# Side-chain replacements in a minibinder against an acyltransferase

The target is acyl-[acyl-carrier-protein]--UDP-N-acetylglucosamine O-acyltransferase.

Target sequence: MMLTTKGRYAVMAILEMASKSSTEPVTLNEMSVKQNISLNYLEQIFSKLKKADLVKAIRGSKGGYILIGNLEEIKISDIMDAVNENFIMTTCYKKSVKTCVPDTIKCNSHKLWQGLGKHIRDYFENISIKDALNSNLNI

Starting binder: SASRELMRFLLDEFVKFSPFFRRNGRGERIRRAFVERGPEAALRELEAMGEEVTPDERSEYLFSAIFFRAIVRALFN

This is the structural model for those sequences.
């Protein structure tokens, strides 16, 4: 797969948190149930998001995670970078090329895959969390 | 063209990977719009799906829409 599940789930989780009050923590259990993402996988994702200062943990019985920062300034690419998601479409479908696209596409579209990854990254660098929530995606 | 071949491949992968596109024939609706009417029609179909998205589907829909738009612009801009 061109885009790993980790990047997709990270963006989905952040968008879910951003759609709620910025002061009300969201637990990983709530996120797991609502998004149908395993709790263990969310723990791995949120460990990385926390390390990147995109979220912080709130302790206590009403604890969970909250977003850090301005929703207008946090870009989709920031989230992807936090979880080490690369848009390597052609030569690195993974570290190994075992999960490459079908041979006919691989051979004839190699440069197109590389260009696609660059364009997707450039696009994600210009789309904030707030832009994503409004569904008003110009450009 | 190579761009159309790649887009068709990506649509198949999205359906395999995304529960959102598997539900309610959504993947097939977008694929059909693309094949029959081109990339802009596929984008319009995706936007129209926003009206039927449940609250539980909202974050998956938003990500899918952003990603799909990025691909269309990269391949057909």
């Amino acid at each position: 797969m061109m885009l790993t599940t980790k990047g997709r789930y990270a963006v989905m989780a952040i968008l879910e948190m951003a759609s709620k009050s910025s002061t009300e923590p969201v637990t990983l259990n709530e996120m797991s149930v609502k998004q149908n993402i395993s709790l263990n996988y969310l723990e791995q994702i949120f460990s990385k998001l926390k390390k990147a200062d995109l979220v912080k943990a709130i302790r206590g019985s009403k604890g969970g995670y909250i977003l850090i920062g301005n929703l207008e300034e946090i870009k989709i690419s920031d989230i992807m970078d936090a979880v080490n998601e690369n848009f390597i479409m052609t030569t690195c479908y993974k570290k190994s090329v075992k999960t490459c696209v079908p041979d006919t596409i691989k051979c004839n579209s190699h440069k197109l895959w590389q260009g696609l990854g660059k364009h997707i990254r450039d696009y994600f660098e210009n789309i904030s969390i707030k832009d994503a929530l409004n569904s008003n995606l110009n450009i | 063209s190579a761009s159309r071949e790649l887009m068709r491949f990506l649509l198949d992968e999205f359906v395999k990977f995304s529960p959102f596109f598997r539900r309610n024939g959504r993947g097939e609706r977008i694929r059909r719009a693309f094949v029959e009417r081109g990339p802009e029609a596929a984008l319009r179909e995706l936007e129209a799906m926003g009206e039927e998205v449940t609250p539980d589907e909202r974050s998956e829909y938003l990500f899918s829409a952003i990603f799909f738009r990025a691909i269309v612009r990269a391949l057909f801009n």

All structures and binding effects described here are computed rather than measured.

## Round 1: F9V

F9, in binder helix 1, touches target V101, P102 and W113. With F9V, the prediction is essentially unchanged binding, and the starting design remains the current lead. Valine keeps only W113, suggesting that the ring's longer reach is dispensable.

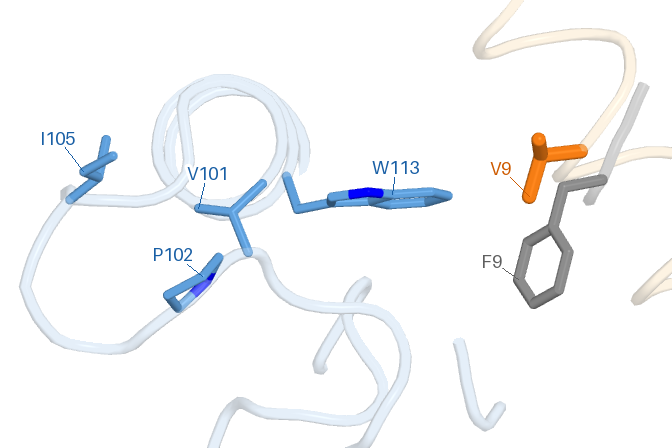
F9V near target V101, P102 and W113, with the old side chain gray, the new one orange and target residues blue. These views use one predicted model apiece and draw its polar contacts as dashes; the text goes by what most predictions agree on, which may be fewer bonds.

## Round 2: L62S and F63D

In binder helix 4, L62 meets target L133, while F63 lies against target R8, V11 and M80. Calculations indicate that L62S with F63D strongly disfavors complex formation. No reliable pose emerges. Polar groups probably suit this largely hydrophobic patch poorly, though neither replacement is tested alone.

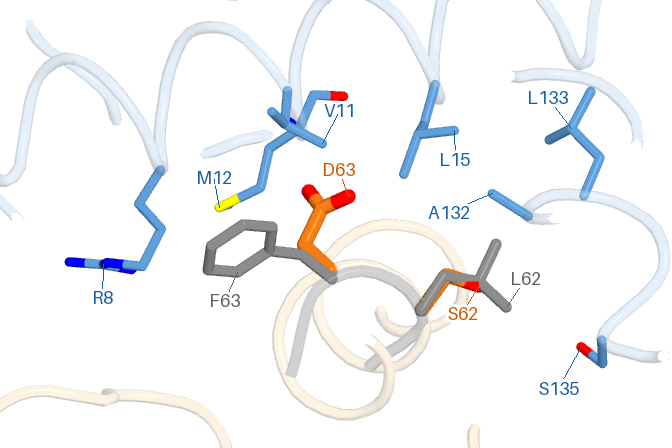
L62S and F63D laid onto the earlier pose, near target R8, V11 and L133.

## Round 3: F63Q and A74I

F63Q removes the same ring, while A74I enlarges a helix 4 residue touching target L116 and H119. The pair is predicted to make a much worse binder. The variant cannot be placed with confidence; lost aromatic packing, crowding at position 74, or both could be responsible.

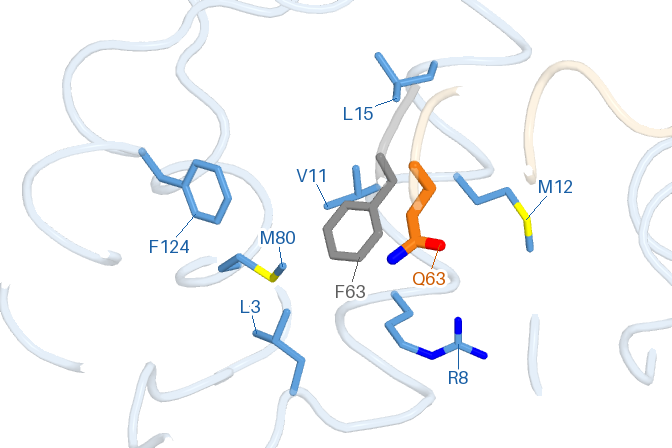
F63Q among target R8, V11, M80 and F124.

## Round 4: R69L

R69, in binder helix 4, rests against target L137. If R69L is introduced, binding is expected to weaken. Leucine contacts target Y123, L137 and I139, so broader packing is evidently not enough. Arginine's polar end may be useful beside the target's terminal loop.

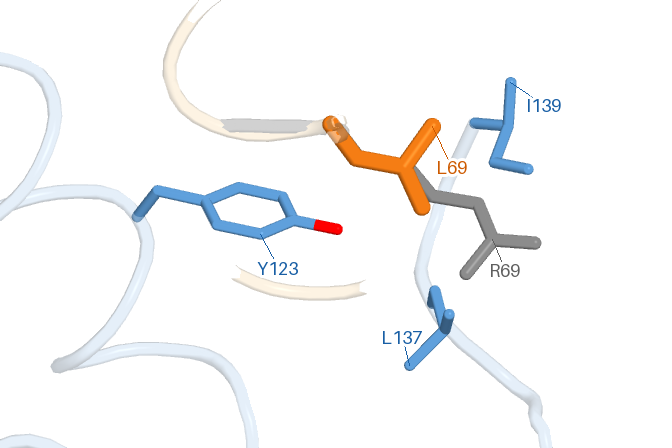
R69L beside target Y123, L137 and I139.

## Round 5: D56G

D56, early in binder helix 4, only grazes target K34. D56G seems not to matter for modelled binding and is not kept. Glycine is equally marginal to K34, consistent with a peripheral position.

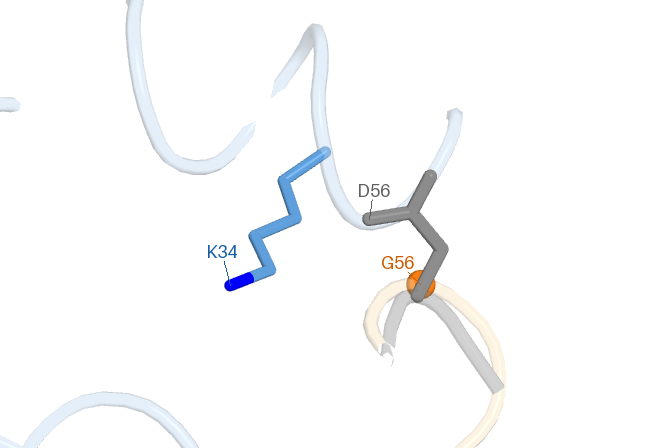
D56G beside target K34.

## Round 6: F67L

F67, in binder helix 4, contacts target L3 and I120. When F67L enters the current lead, predicted binding improves, and the replacement is carried forward. Leucine meets target F124 instead, and binder I66 gains target I76. A smaller hydrophobic side chain may let the helix settle more comfortably.

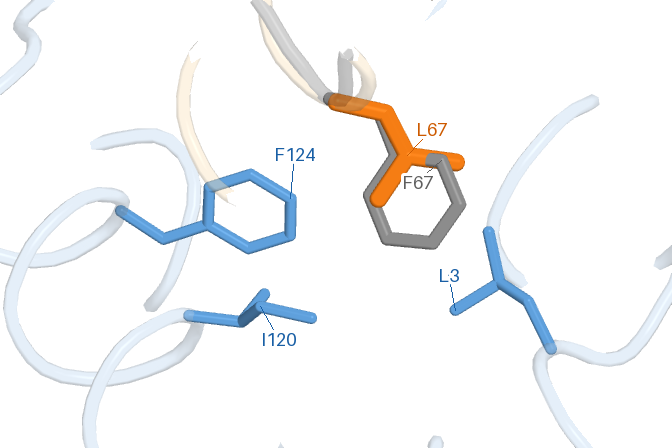
F67L among target L3, I120 and F124.

## Round 7: P55D

P55, early in binder helix 4, has only glancing contact with target K34. For P55D, the computed verdict is no real change, and the current lead stands. Aspartate forms a salt bridge with K34, whose benefit may be offset by the cost of shedding water.

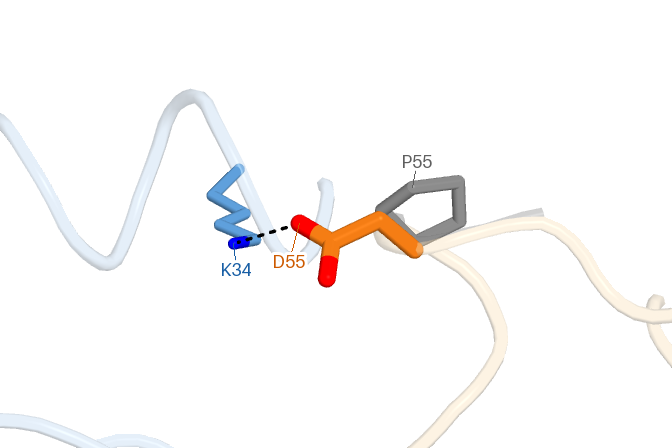
P55D beside target K34.

## Round 8: A74G

Binder A74 now sits against target H119. Calculations indicate that A74G favors complex formation, and it joins the current lead. The backbones of binder G74 and A70 hydrogen-bond to H119, and binder L75 gains target L112. Glycine usually costs helix stability, but removing the methyl group may permit a closer approach here.

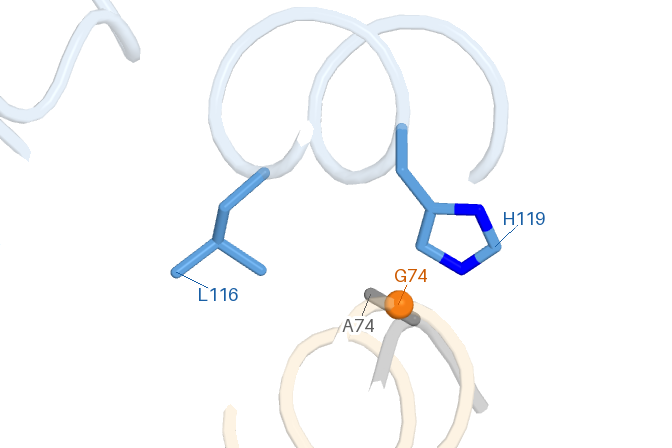
A74G beside target L116 and H119.

## Round 9: F17I

F17, in binder helix 1, hydrogen-bonds through its backbone to target R8. F17I is predicted to be roughly neutral and is not adopted. Isoleucine preserves the bond, which plausibly depends little on the side chain.

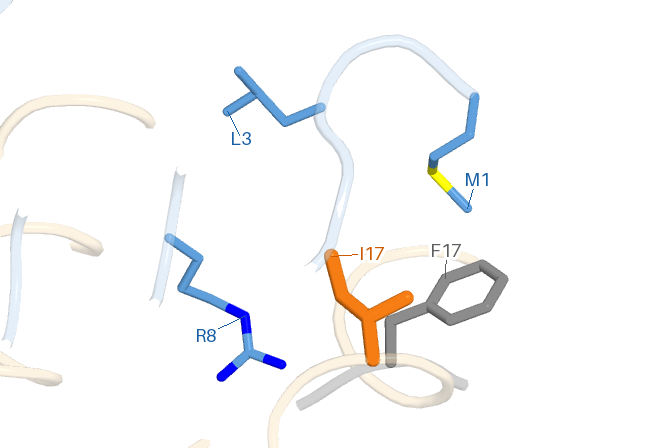
F17I near target M1, L3 and R8.

## Round 10: R69S

Binder R69 now lies along target Y123 and L137 and hydrogen-bonds to the L137 backbone. If R69S is introduced, binding is expected to weaken sharply. Serine retains only Y123, while binder F63 loses target M80 and F124, and binder L67 loses target I120. Arginine may secure the helix by combining reach with hydrogen bonding, which neither serine nor leucine can do.

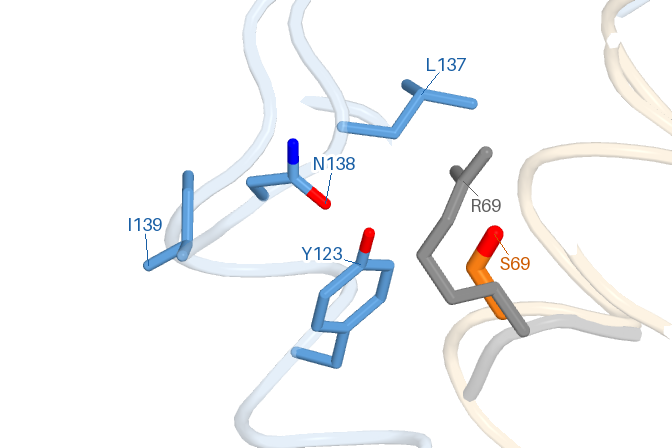
R69S near target Y123, L137 and N138.

## Round 11: F9Y and E13Q

In binder helix 1, F9 touches target W113, and E13 has no persistent partner. F9Y with E13Q appears to make little difference to computed binding, and neither is kept. Tyrosine adds target P102 while glutamine stays unengaged, again suggesting that reaching this target loop matters little.

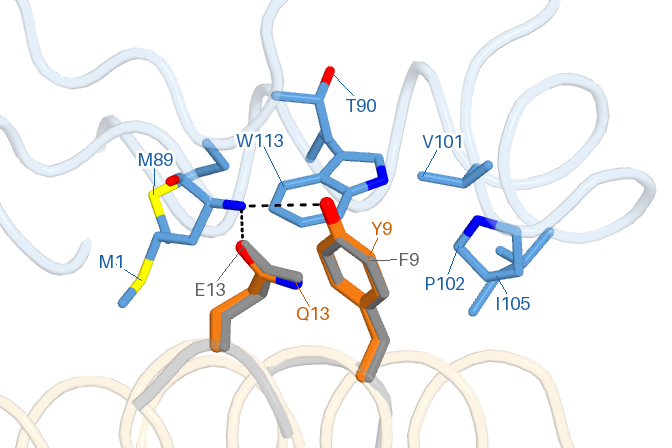
F9Y and E13Q near target M1, P102 and W113.

## Round 12: L6A and L10I

Also in binder helix 1, L6 contacts target L112 and W113, while L10 brushes target L116. When L6A and L10I are introduced, predicted binding improves, and both enter the current lead. A6 keeps W113, I10 joins it there, and binder L67 gains target L3. The pair may fit better around the tryptophan, but the credit cannot be divided.

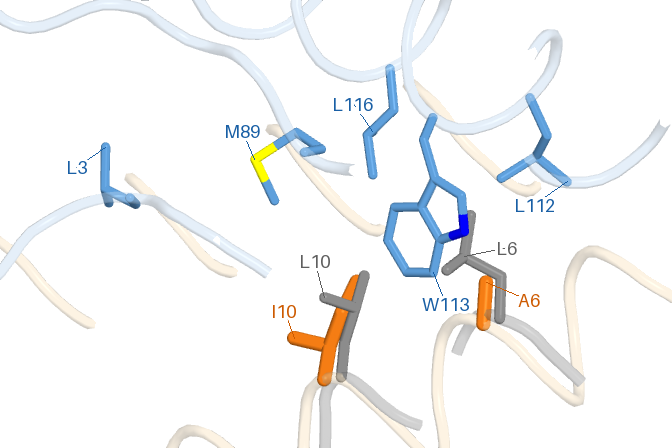
L6A and L10I near target L112, W113 and L116.

## Round 13: I66A

I66, in binder helix 4, nestles among target Y123, F124, I127 and A132. With I66A, the predicted result is severely impaired binding. Alanine scarcely reaches target I76, Y123 and F124, probably leaving a hydrophobic cavity that new contacts elsewhere cannot offset.

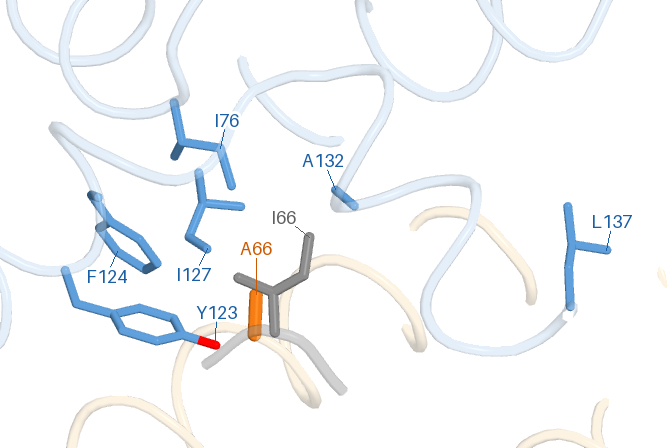
I66A among target Y123, F124, I127 and A132.

## Round 14: A65R and R69V

In binder helix 4, A65 lacks a stable contact, while R69 engages target Y123 and L137, including the latter's backbone. Calculations indicate that A65R with R69V is about neutral toward complex formation, so the current lead stays. Valine keeps the packing without the hydrogen bond, while R65 touches L137 and bonds to the target S135 backbone. The new arginine may compensate for the old, although neither replacement is isolated.

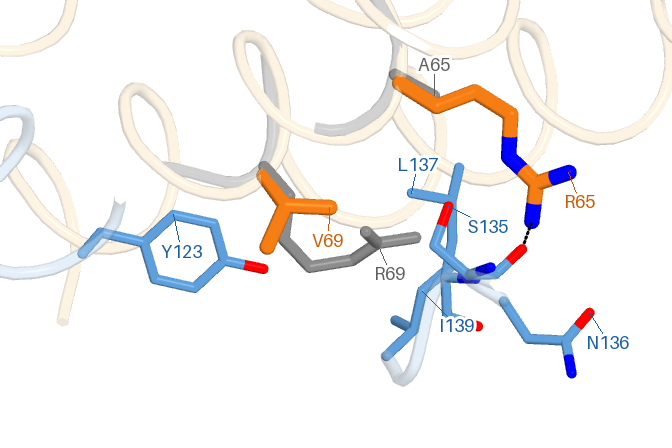
A65R and R69V near target Y123, S135 and L137.

## Round 15: A2Y

A2, at the start of binder helix 1, lightly touches target L112. A2Y is predicted to give a worse binder. Tyrosine rests on L112 and hydrogen-bonds to the target L116 backbone, but binder A6, F17 and D56 lose target W113, R8 and K34, respectively. Accommodating the ring may shift the binder.

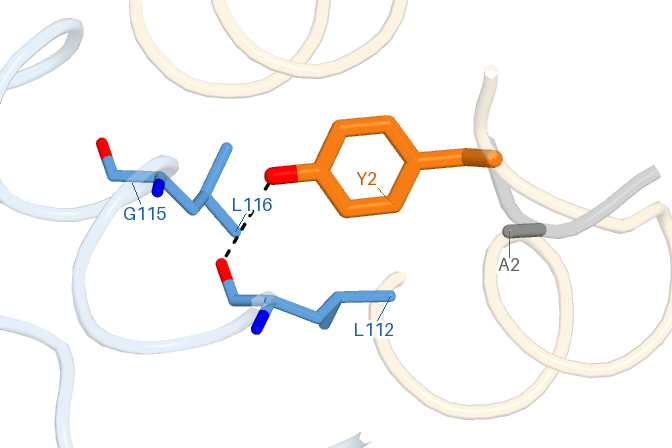
A2Y near target L112, G115 and L116, with the old binder laid onto the new pose.

## Round 16: R58F

R58, in binder helix 4, hydrogen-bonds to the backbone of target L133. With R58F in place, binding is expected to weaken. Phenylalanine leans against L133, but its ring cannot donate a hydrogen bond, which likely explains the loss.

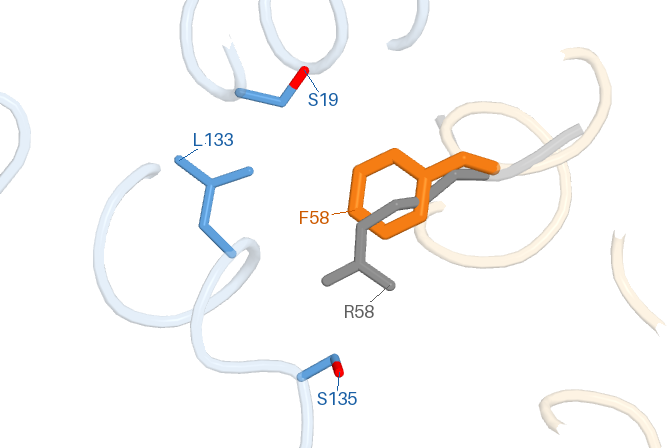
R58F near target S19, L133 and S135.

## Round 17: F9H and I66A

Binder F9 contacts target M1 and W113, and binder I66 fills the site around target Y123 and F124. F9H with I66A seems to hurt modelled binding greatly. Histidine only skims target S109, and alanine again falls short of its neighbors. I66A alone suffices for a large loss, so the effect of F9H is unresolved.

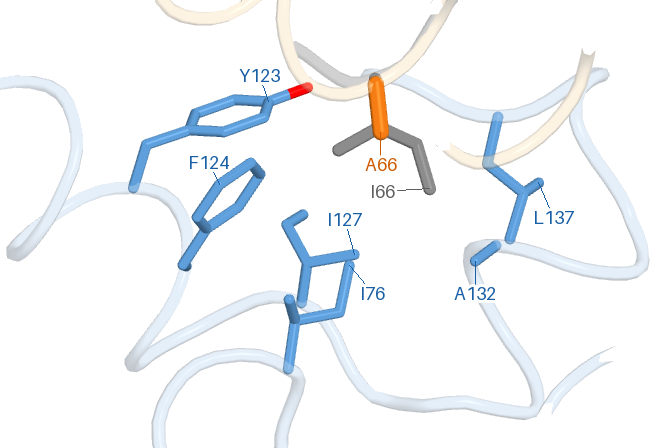
I66A near target I76, Y123 and F124.

## Final design and target preferences

The best design carries L6A, L10I, F67L and A74G. It is predicted to bind far better than the starting design, with a confidently modelled interface.

Final binder: SASREAMRFILDEFVKFSPFFRRNGRGERIRRAFVERGPEAALRELEAMGEEVTPDERSEYLFSAILFRAIVRGLFN

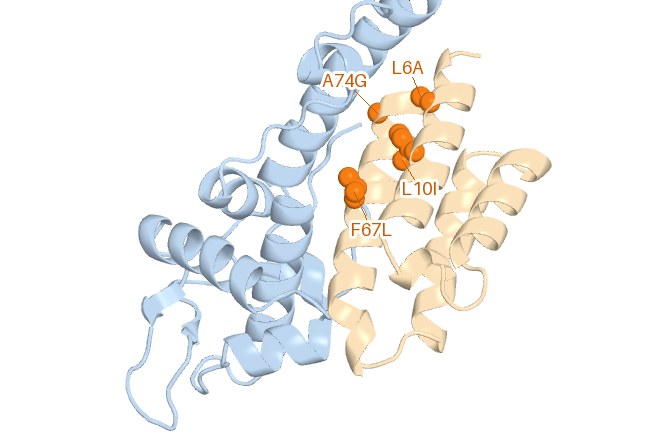
The final complex, with the target pale blue, the binder pale orange and side chains that differ from the start as orange spheres.

The predictions favor an interface carried by a hydrophobic face of binder helix 4. I66 has the clearest support, filling the site formed by target Y123, F124, I127 and A132. Binder L62 and F63 also appear to need nonpolar bulk, although that evidence comes from paired replacements. Fit matters more than size: leucine is preferred to phenylalanine at binder position 67, and glycine to alanine at 74, opposite target H119. In binder helix 1, A6 and I10 together suit target W113.

Beside the hydrophobic face, the predictions favor arginines that reach the target backbone from L133 to L137, at binder positions 58 and 69, with 65 a possible alternative to 69. Binder positions 9, 13, 17, 55 and 56 tolerate some variation without gain. The changes to avoid are shrinking I66, making positions 62 and 63 polar, removing either arginine without compensation, and placing a bulky tyrosine at position 2.